# Fitting a helical minibinder to an HxlR-type helix-turn-helix protein

This site asks a binder to handle opposite charges on one uneven surface. Strands present arginines, a nearby helix presents glutamates, and hydrophobic side chains and a short loop share the space with them. The target is a bacterial HTH hxlR-type domain-containing protein, and the binder has 71 residues.

Target sequence: MKPRYNLPCNIAQSLNIIGDRWTLLIVHEILIGQTTFNNIKKSLDGISSNLLSERLKYLEEEGLLMSELYSDHPPRYRYTLTTKGEELEHVFNSLIIWGSKNLQKCYKKLIDPSSGDEVEIAYYSKETGERIDNIEVVPFEYELQTIDGDK

Starting binder: GEVILEDEEGRVVAVIPAALLTEDEMFDAAFIQETQAAASAETDPTEKARLARKLYNVRRAFLQRLGRRLQ

Folding the sequences together gives this model.
């Protein structure tokens, strides 16, 4: 699968990996515990077996999922996410929330299961844990960490 | 037999006659049971909480899918 964007942009480079129309849907099915080719295919109406097989191989090569032989009679493979793949859960939740506000028909919402309350996205300082209201995207190069002997 | 699904503390959440499950559903259930075992055995509180959330999500999604198929 060749890159679609040649932009110095985290979003564009992420889309080169996950921006295919099926990729996030496949990862989501595995995230919610569908582990077999047949179950994944059944959940994704309209995907061909050939395309699903190609995408699963690609996702394994990109380190988002693992396949393992679960049974050898007949050979059966189990698909599970790596830690890198599981981190896409945050992207899925953002899409669900955005969709619940912007789609003509909303199918899902995110709730706190203990209260039934709908949730929203908030930002918290990694250093202090406090909620913060202002965020900024900056170049990856930030002020270099000073070390002893820094010139 | 039966397929038993538990929470991270080993408490039974669901008991499902194996005859009701397809072969593919048996694989998904095995993954849930492995996730439960990992969550129960984990000693780091942060990782245990992550595994417990994963277990809750995959178990709930599985039971919802099964319920709709058996309707």
């Amino acid at each position: 699968m060749k890159p679609r964007y040649n932009l110095p942009c985290n979003i564009a480079q992420s889309l080169n990996i996950i921006g295919d129309r099926w990729t996030l849907l496949i990862v989501h099915e595995i995230l919610i515990g569908q582990t077999t080719f047949n179950n994944i295919k059944k959940s994704l109406d309209g995907i061909s077996s050939n395309l699903l097989s190609e995408r699963l191989k690609y996702l394994e090569e990109e380190g988002l999922l693992m396949s393992e032989l679960y049974s050898d009679h007949p050979p059966r493979y189990r698909y599970t996410l790596t830690t890198k793949g599981e981190e896409l859960e945050h992207v899925f939740n953002s899409l669900i929330i955005w969709g619940s506000k912007n789609l003509q028909k909303c199918y899902k919402k995110l709730i706190d299961p203990s209260s039934g309350d709908e949730v929203e996205i908030a930002y918290y300082s990694k250093e202090t844990g406090e909620r913060i209201d202002n965020i900024e995207v900056v170049p990856f190069e930030y002020e270099l960490q000073t070390i002893d002997g820094d010139k | 037999g039966e397929v038993i699904l538990e929470d991270e503390e080993g408490r039974v959440v669901a008991v499902i006659p194996a005859a009701l499950l397809t072969e593919d559903e048996m694989f998904d259930a095995a993954f849930i049971q492995e996730t439960q075992a990992a969550a129960s055995a984990e000693t780091d509180p942060t990782e245990k909480a992550r595994l417990a959330r994963k277990l809750y999500n995959v178990r709930r999604a599985f039971l919802q899918r099964l319920g709709r198929r058996l309707q």

All structures here are computed, as is every verdict on binding; nothing is measured. Each variant is compared with the parent, meaning the best design so far. At the start, binder helix 1 lies near target Y70, R76 and R78, while helix 2 spans target I32, G33, E86 and E89.

## D24E

D24E is predicted to be harmless, with no clear benefit. The longer helix 1 acid keeps the salt bridge to target R76 and trades contacts with T36 and N39 for a hydrogen bond to Y70. The binder repositions, and its D28 loses hydrogen bonds. Gains and losses may cancel, and the parent stays.

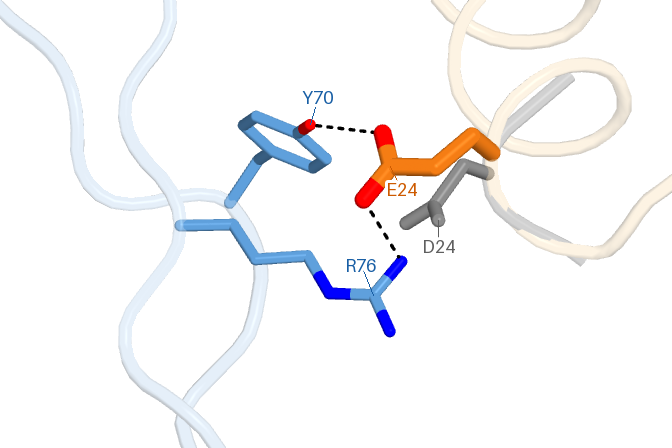
D24E by target Y70 and R76, with the old binder overlaid on the new pose: old side chain gray, new one orange, target residues blue. Throughout, dashed lines are the polar contacts of just the one model drawn; the discussion ignores those that don't recur across predictions.

## R65L

R65L comes out behind in the prediction. On helix 2, the arginine hydrogen-bonds to the target's I32 backbone and rests against Q34. Leucine touches N39 instead, and the binder moves. Losing a hydrogen-bond donor beside this polar loop is a plausible cost, so R65 stays.

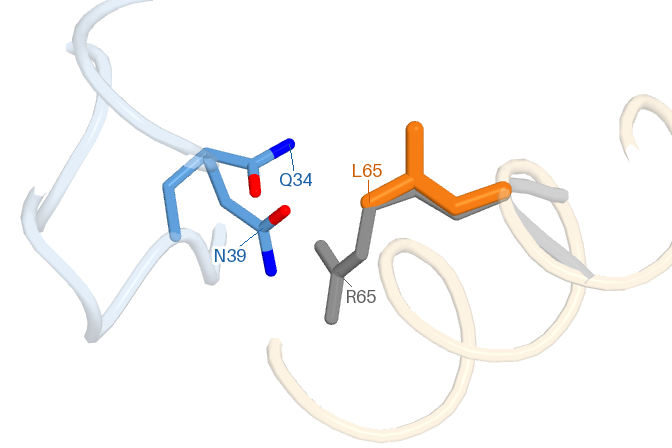
R65L near target Q34 and N39, with the old binder overlaid on the new pose.

## F27Y + N57Y

F27Y + N57Y is computed to be favorable. Binder F27 sits against target T36, Y70 and R76. Tyrosine keeps the latter two and hydrogen-bonds to S71, while its backbone bonds to R78. On helix 2, N57 only grazes target E89, whereas Y57 lies against hydrophobic I32.

The binder also resettles, pairing its D28 with target R78. Either swap could be responsible for the gain, and both enter the new parent.

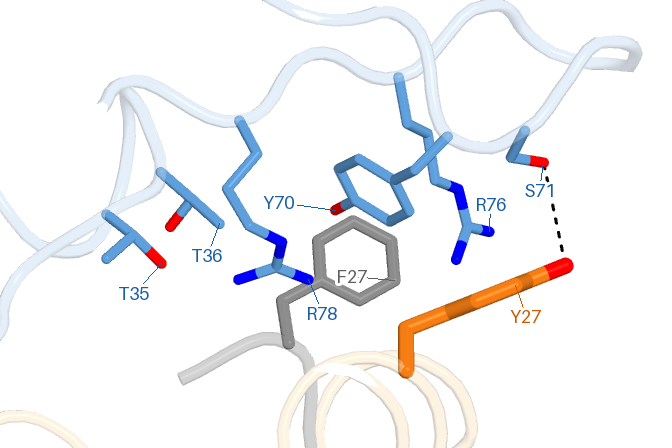
F27Y among target T36, Y70, S71, R76 and R78.

## K54R

K54R is predicted to strengthen binding. In the current parent, this helix 2 lysine merely brushes target T80. Arginine settles against T80, hydrogen-bonds to the L81 backbone and forms a salt bridge with E86. The charge is unchanged, so the advantage probably comes from guanidinium's reach and ability to engage several partners. R54 is carried forward.

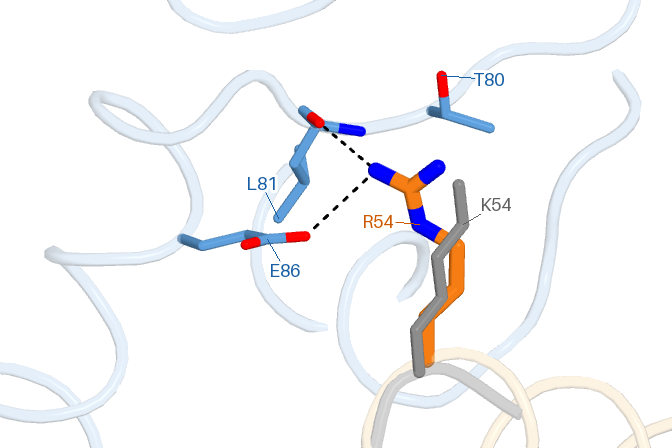
K54R beside target T80, L81 and E86.

## F31S + V58T

For F31S + V58T, the predicted effect is strongly negative. Binder F31, on helix 1, covers target R78 and T80. Serine hydrogen-bonds to R78 but leaves T80, and the binder's D28 salt bridge and R54 contact with T80 disappear. Position 58 is marginal as either valine or threonine. The missing ring is the likelier cause, though this pair cannot isolate it. Neither swap is kept.

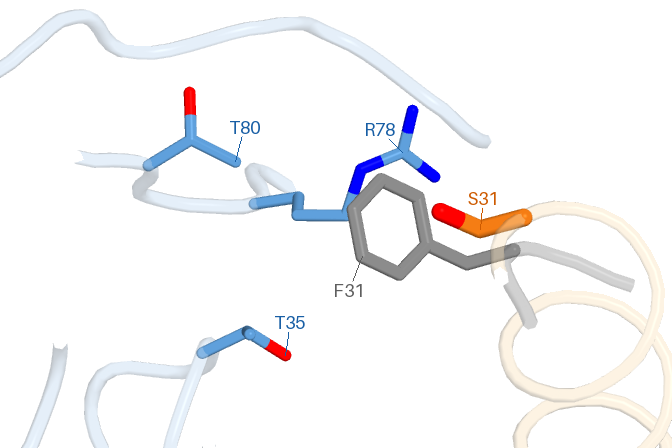
F31S near target T35, R78 and T80.

## Y27S + F31A

Y27S + F31A comes out far behind in the prediction. Binder S27 still touches target Y70 and bonds to R78, but loses S71. A31 reaches R78 without T80, and binder R54 again leaves T80. Shrinking both aromatics probably leaves the strands poorly covered, and the parent stands.

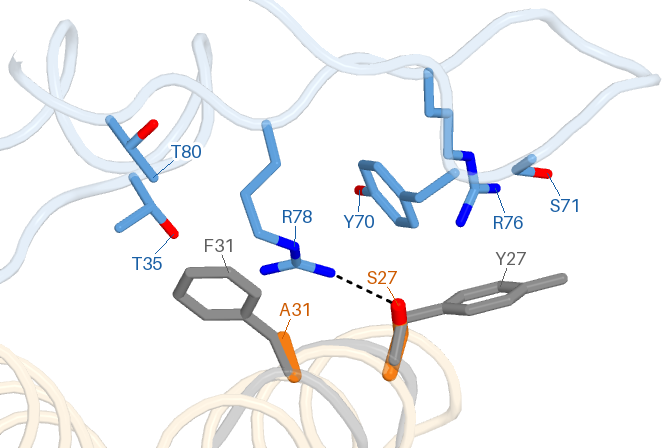
Y27S + F31A facing target Y70, S71, R78 and T80.

## R53F

R53F is computed to be unfavorable. This helix 2 arginine forms a salt bridge with target E89. Phenylalanine leans on L31 and E89 instead, but nonpolar contact apparently cannot repay the lost charge pair. R53 remains.

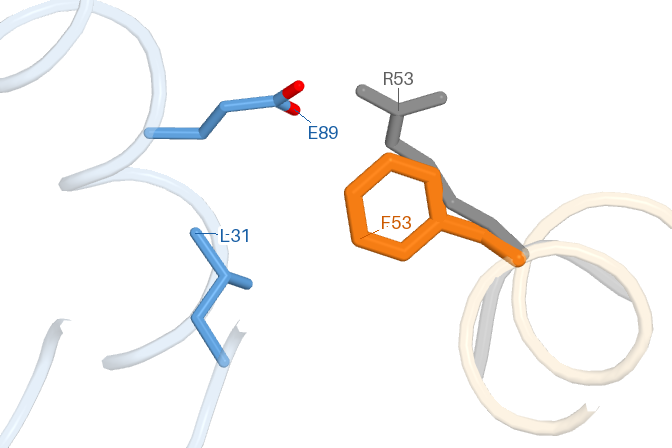
R53F beside target L31 and E89.

## R50E

R50E is predicted to be very harmful. Binder R50, on helix 2, lies along target E86 and forms a salt bridge with it. Glutamate would put like charges together, a likely source of trouble. The variant cannot be placed reliably, so its own contacts are unknown, and it is dropped.

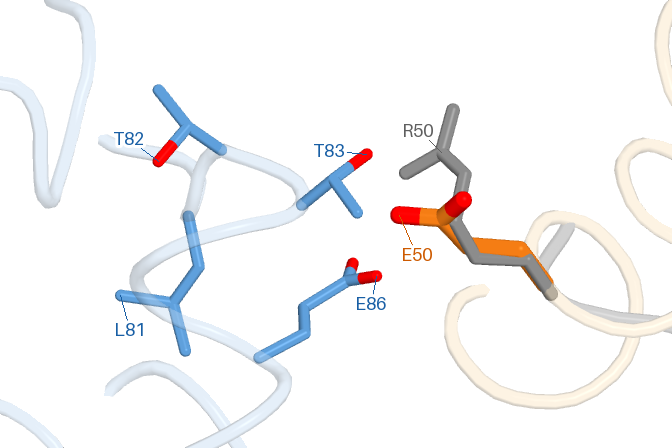
R50E overlaid on the earlier design's pose, near target L81, T83 and E86.

## R53S

R53S is predicted to weaken binding greatly. The salt bridge to target E89 goes, and serine makes no lasting contact. It offers neither arginine's charge nor phenylalanine's bulk, which may explain why it fares worse than both. The parent is unchanged.

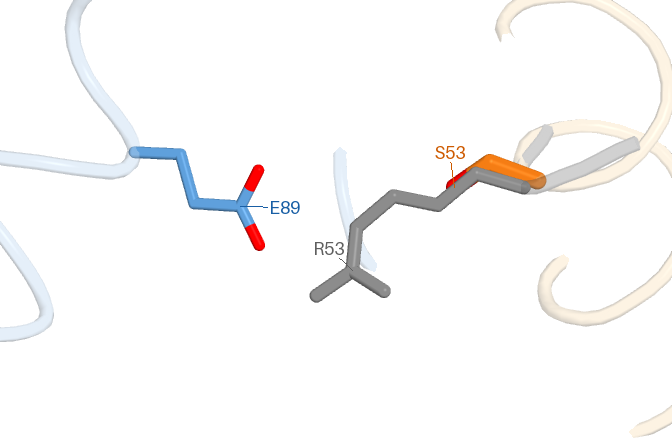
R53S opposite target E89.

## E23V

The predicted effect of E23V is neutral. On helix 1, a salt bridge to target R76 gives way to a glancing touch. Binder D24 also pairs with R76, perhaps making this bridge dispensable. With nothing gained, E23 stays.

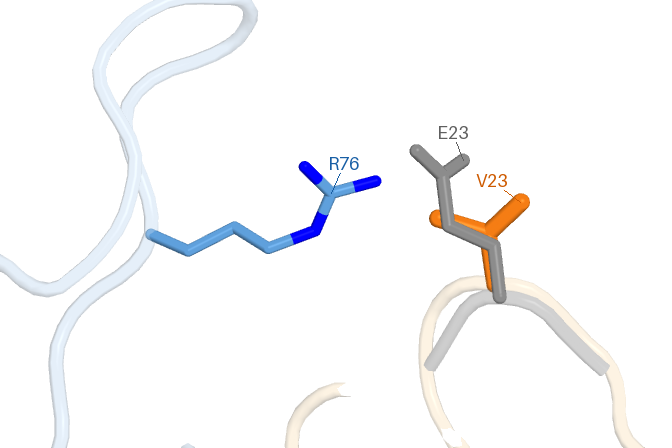
E23V next to target R76.

## F31Q + A61T

F31Q + A61T is computed to be highly unfavorable. Binder Q31 gives up the ring's hold on target R78 and T80. On helix 2, T61 keeps alanine's contact with G33, adds Q34 and hydrogen-bonds to the I32 backbone. However, the binder is displaced, and its R54 loses T80 and L81. Either swap could drive that movement, and both are discarded.

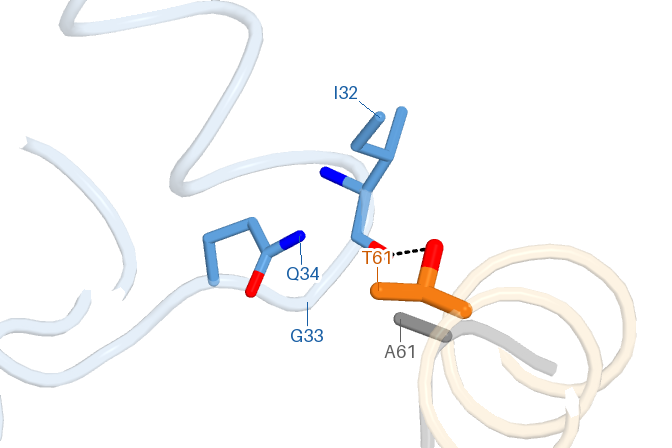
A61T against target I32, G33 and Q34.

## Y57R

Y57R comes out about level in the prediction. Like tyrosine, arginine rests against target L31 and I32, presumably using its hydrocarbon stem. It gains a salt bridge to E89 while binder R53 loses its own, so the acid simply changes partners. Y57 is retained.

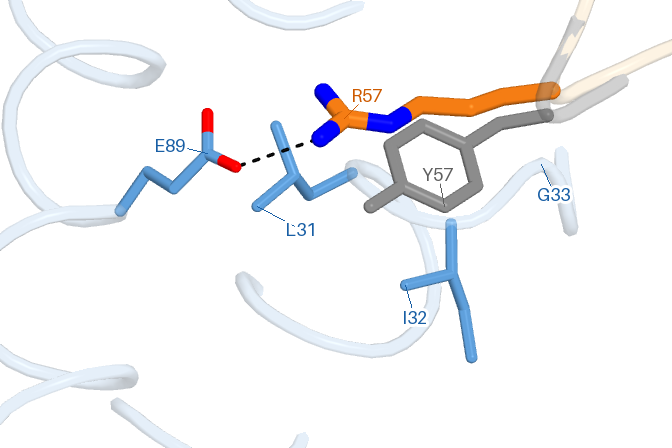
Y57R near target L31, I32 and E89.

## Y27Q

For Y27Q, the predicted effect is negative. Glutamine preserves the contact with target Y70 and the backbone bond to R78, but no longer touches or hydrogen-bonds to S71. This single swap suggests that tyrosine's ring and hydroxyl together suit the strand surface, and Y27 stays.

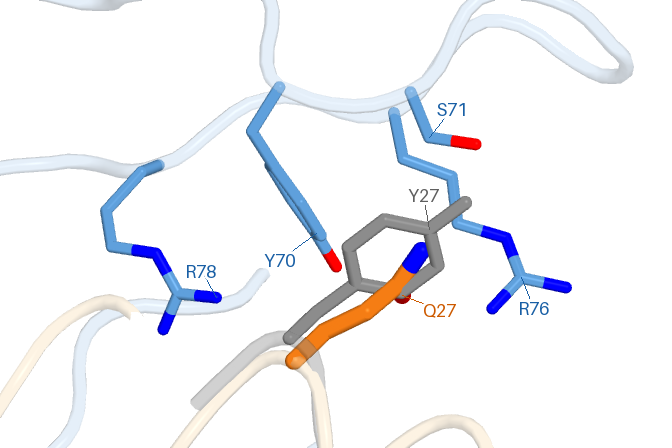
Y27Q with target Y70, S71, R76 and R78.

## A61P

A61P is predicted to weaken binding severely. Binder A61 fits against target G33, whereas the proline variant has no dependable modelled placement. Proline lacks the backbone NH that a helix uses, so it may distort helix 2. Alanine is kept.

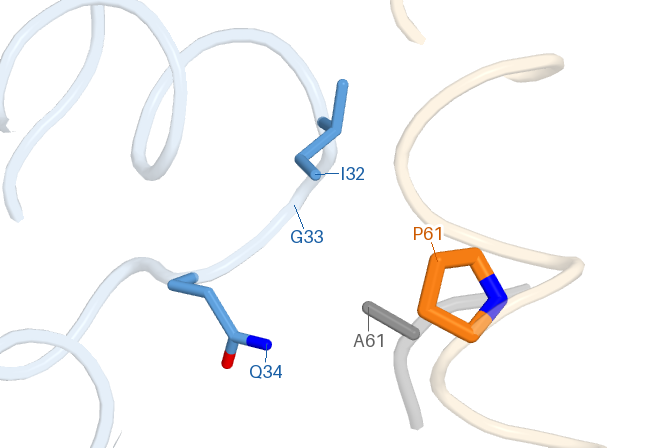
A61P near target I32, G33 and Q34.

## R50T + R53K

R50T + R53K comes out behind in the prediction. Binder T50 loses the salt bridge to target E86 and scarcely reaches it, while K53 maintains the bridge to E89. That points toward position 50, although lysine is not tested alone. Both arginines remain.

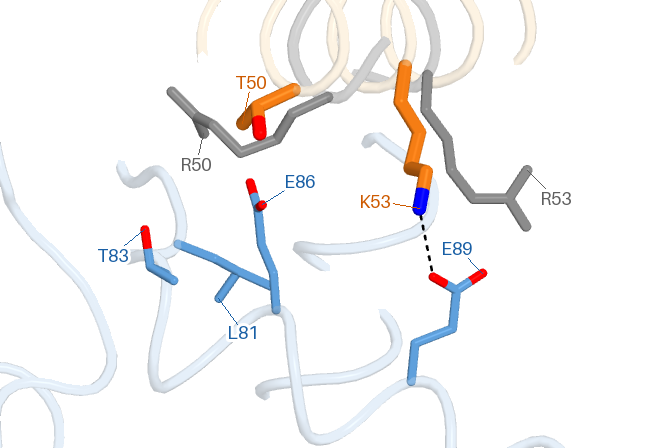
R50T + R53K facing target E86 and E89.

## D28G + F31W

D28G + F31W is predicted to be very harmful. Glycine removes the binder's salt bridge to target R78 and may loosen helix 1. Tryptophan keeps R78 and T80 and adds T35, but the binder moves, separating its D24 from target R76 and its R54 from T80. The swaps cannot be judged separately, and neither is adopted.

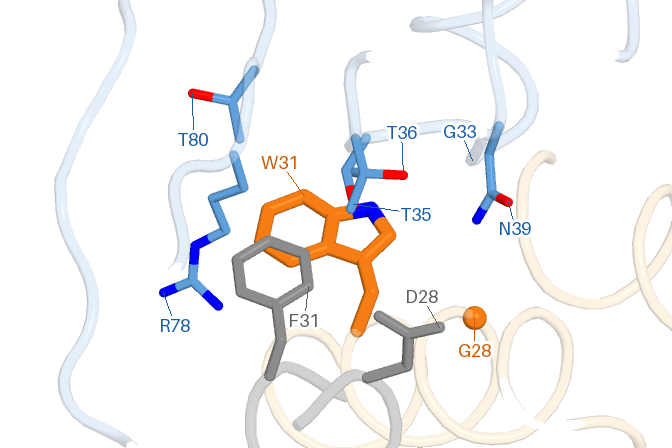
D28G + F31W near target T35, R78 and T80.

## R65Y

R65Y is computed to be strongly unfavorable. In the current parent, binder R65 hydrogen-bonds to target Q34 and rests against N39. Tyrosine holds no stable contact. Together with the leucine result, this suggests that the loop suits a long, flexible hydrogen-bond donor. R65 stays.

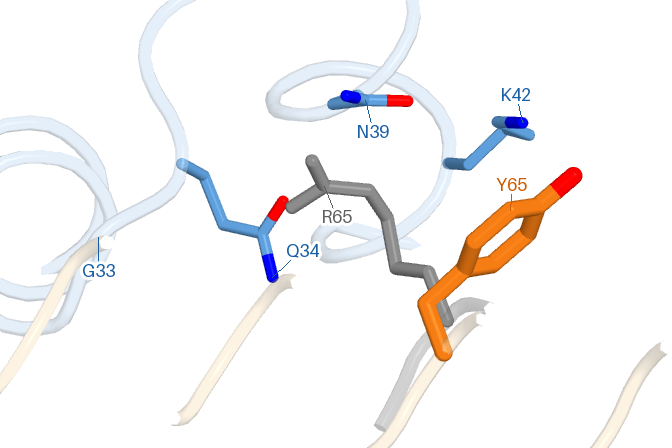
R65Y near target G33, Q34 and N39.

## What this target wants from a binder

The best design carries F27Y + N57Y + K54R. It comes out far ahead of the start in the prediction, with a confidently modelled interface.

Final binder: GEVILEDEEGRVVAVIPAALLTEDEMYDAAFIQETQAAASAETDPTEKARLARRLYYVRRAFLQRLGRRLQ

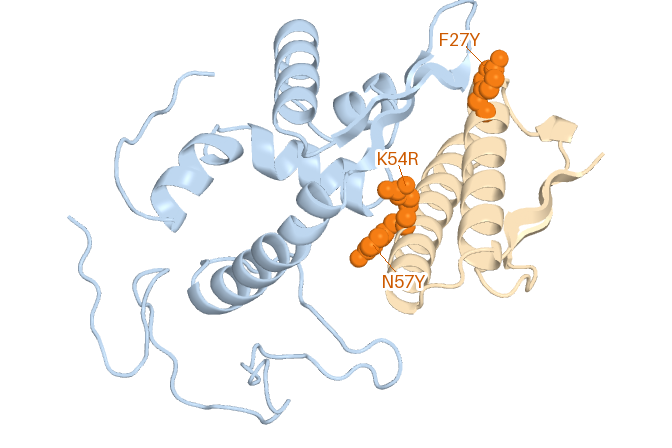
The final complex, with the target pale blue, the binder pale orange and side chains that differ from the start as orange spheres.

On binder helix 1, the predictions favor aromatics flanked by acids. Y27 covers target Y70 and S71, and F31 covers R78 and T80. Every variant replacing F31 falls far behind and loses the R54 contact with T80, though each also carries another swap. Binder D24 and D28 pair with target R76 and R78; position 24 accepts either acid, and position 23 can give up its charge.

On helix 2, the predictions favor arginines at 50 and 54 facing target E86, and a positive charge at 53 facing E89. Position 57 accepts tyrosine or arginine, both long enough to lie against target L31 and I32. Alanine at 61 fits beside target G33, and arginine at 65 serves Q34 and N39.

The modelled results argue against an acid at binder position 50, serine or phenylalanine at 53, glutamine at 27, proline at 61, and leucine or tyrosine at 65. They also suggest judging a new contact by what it displaces elsewhere on the interface.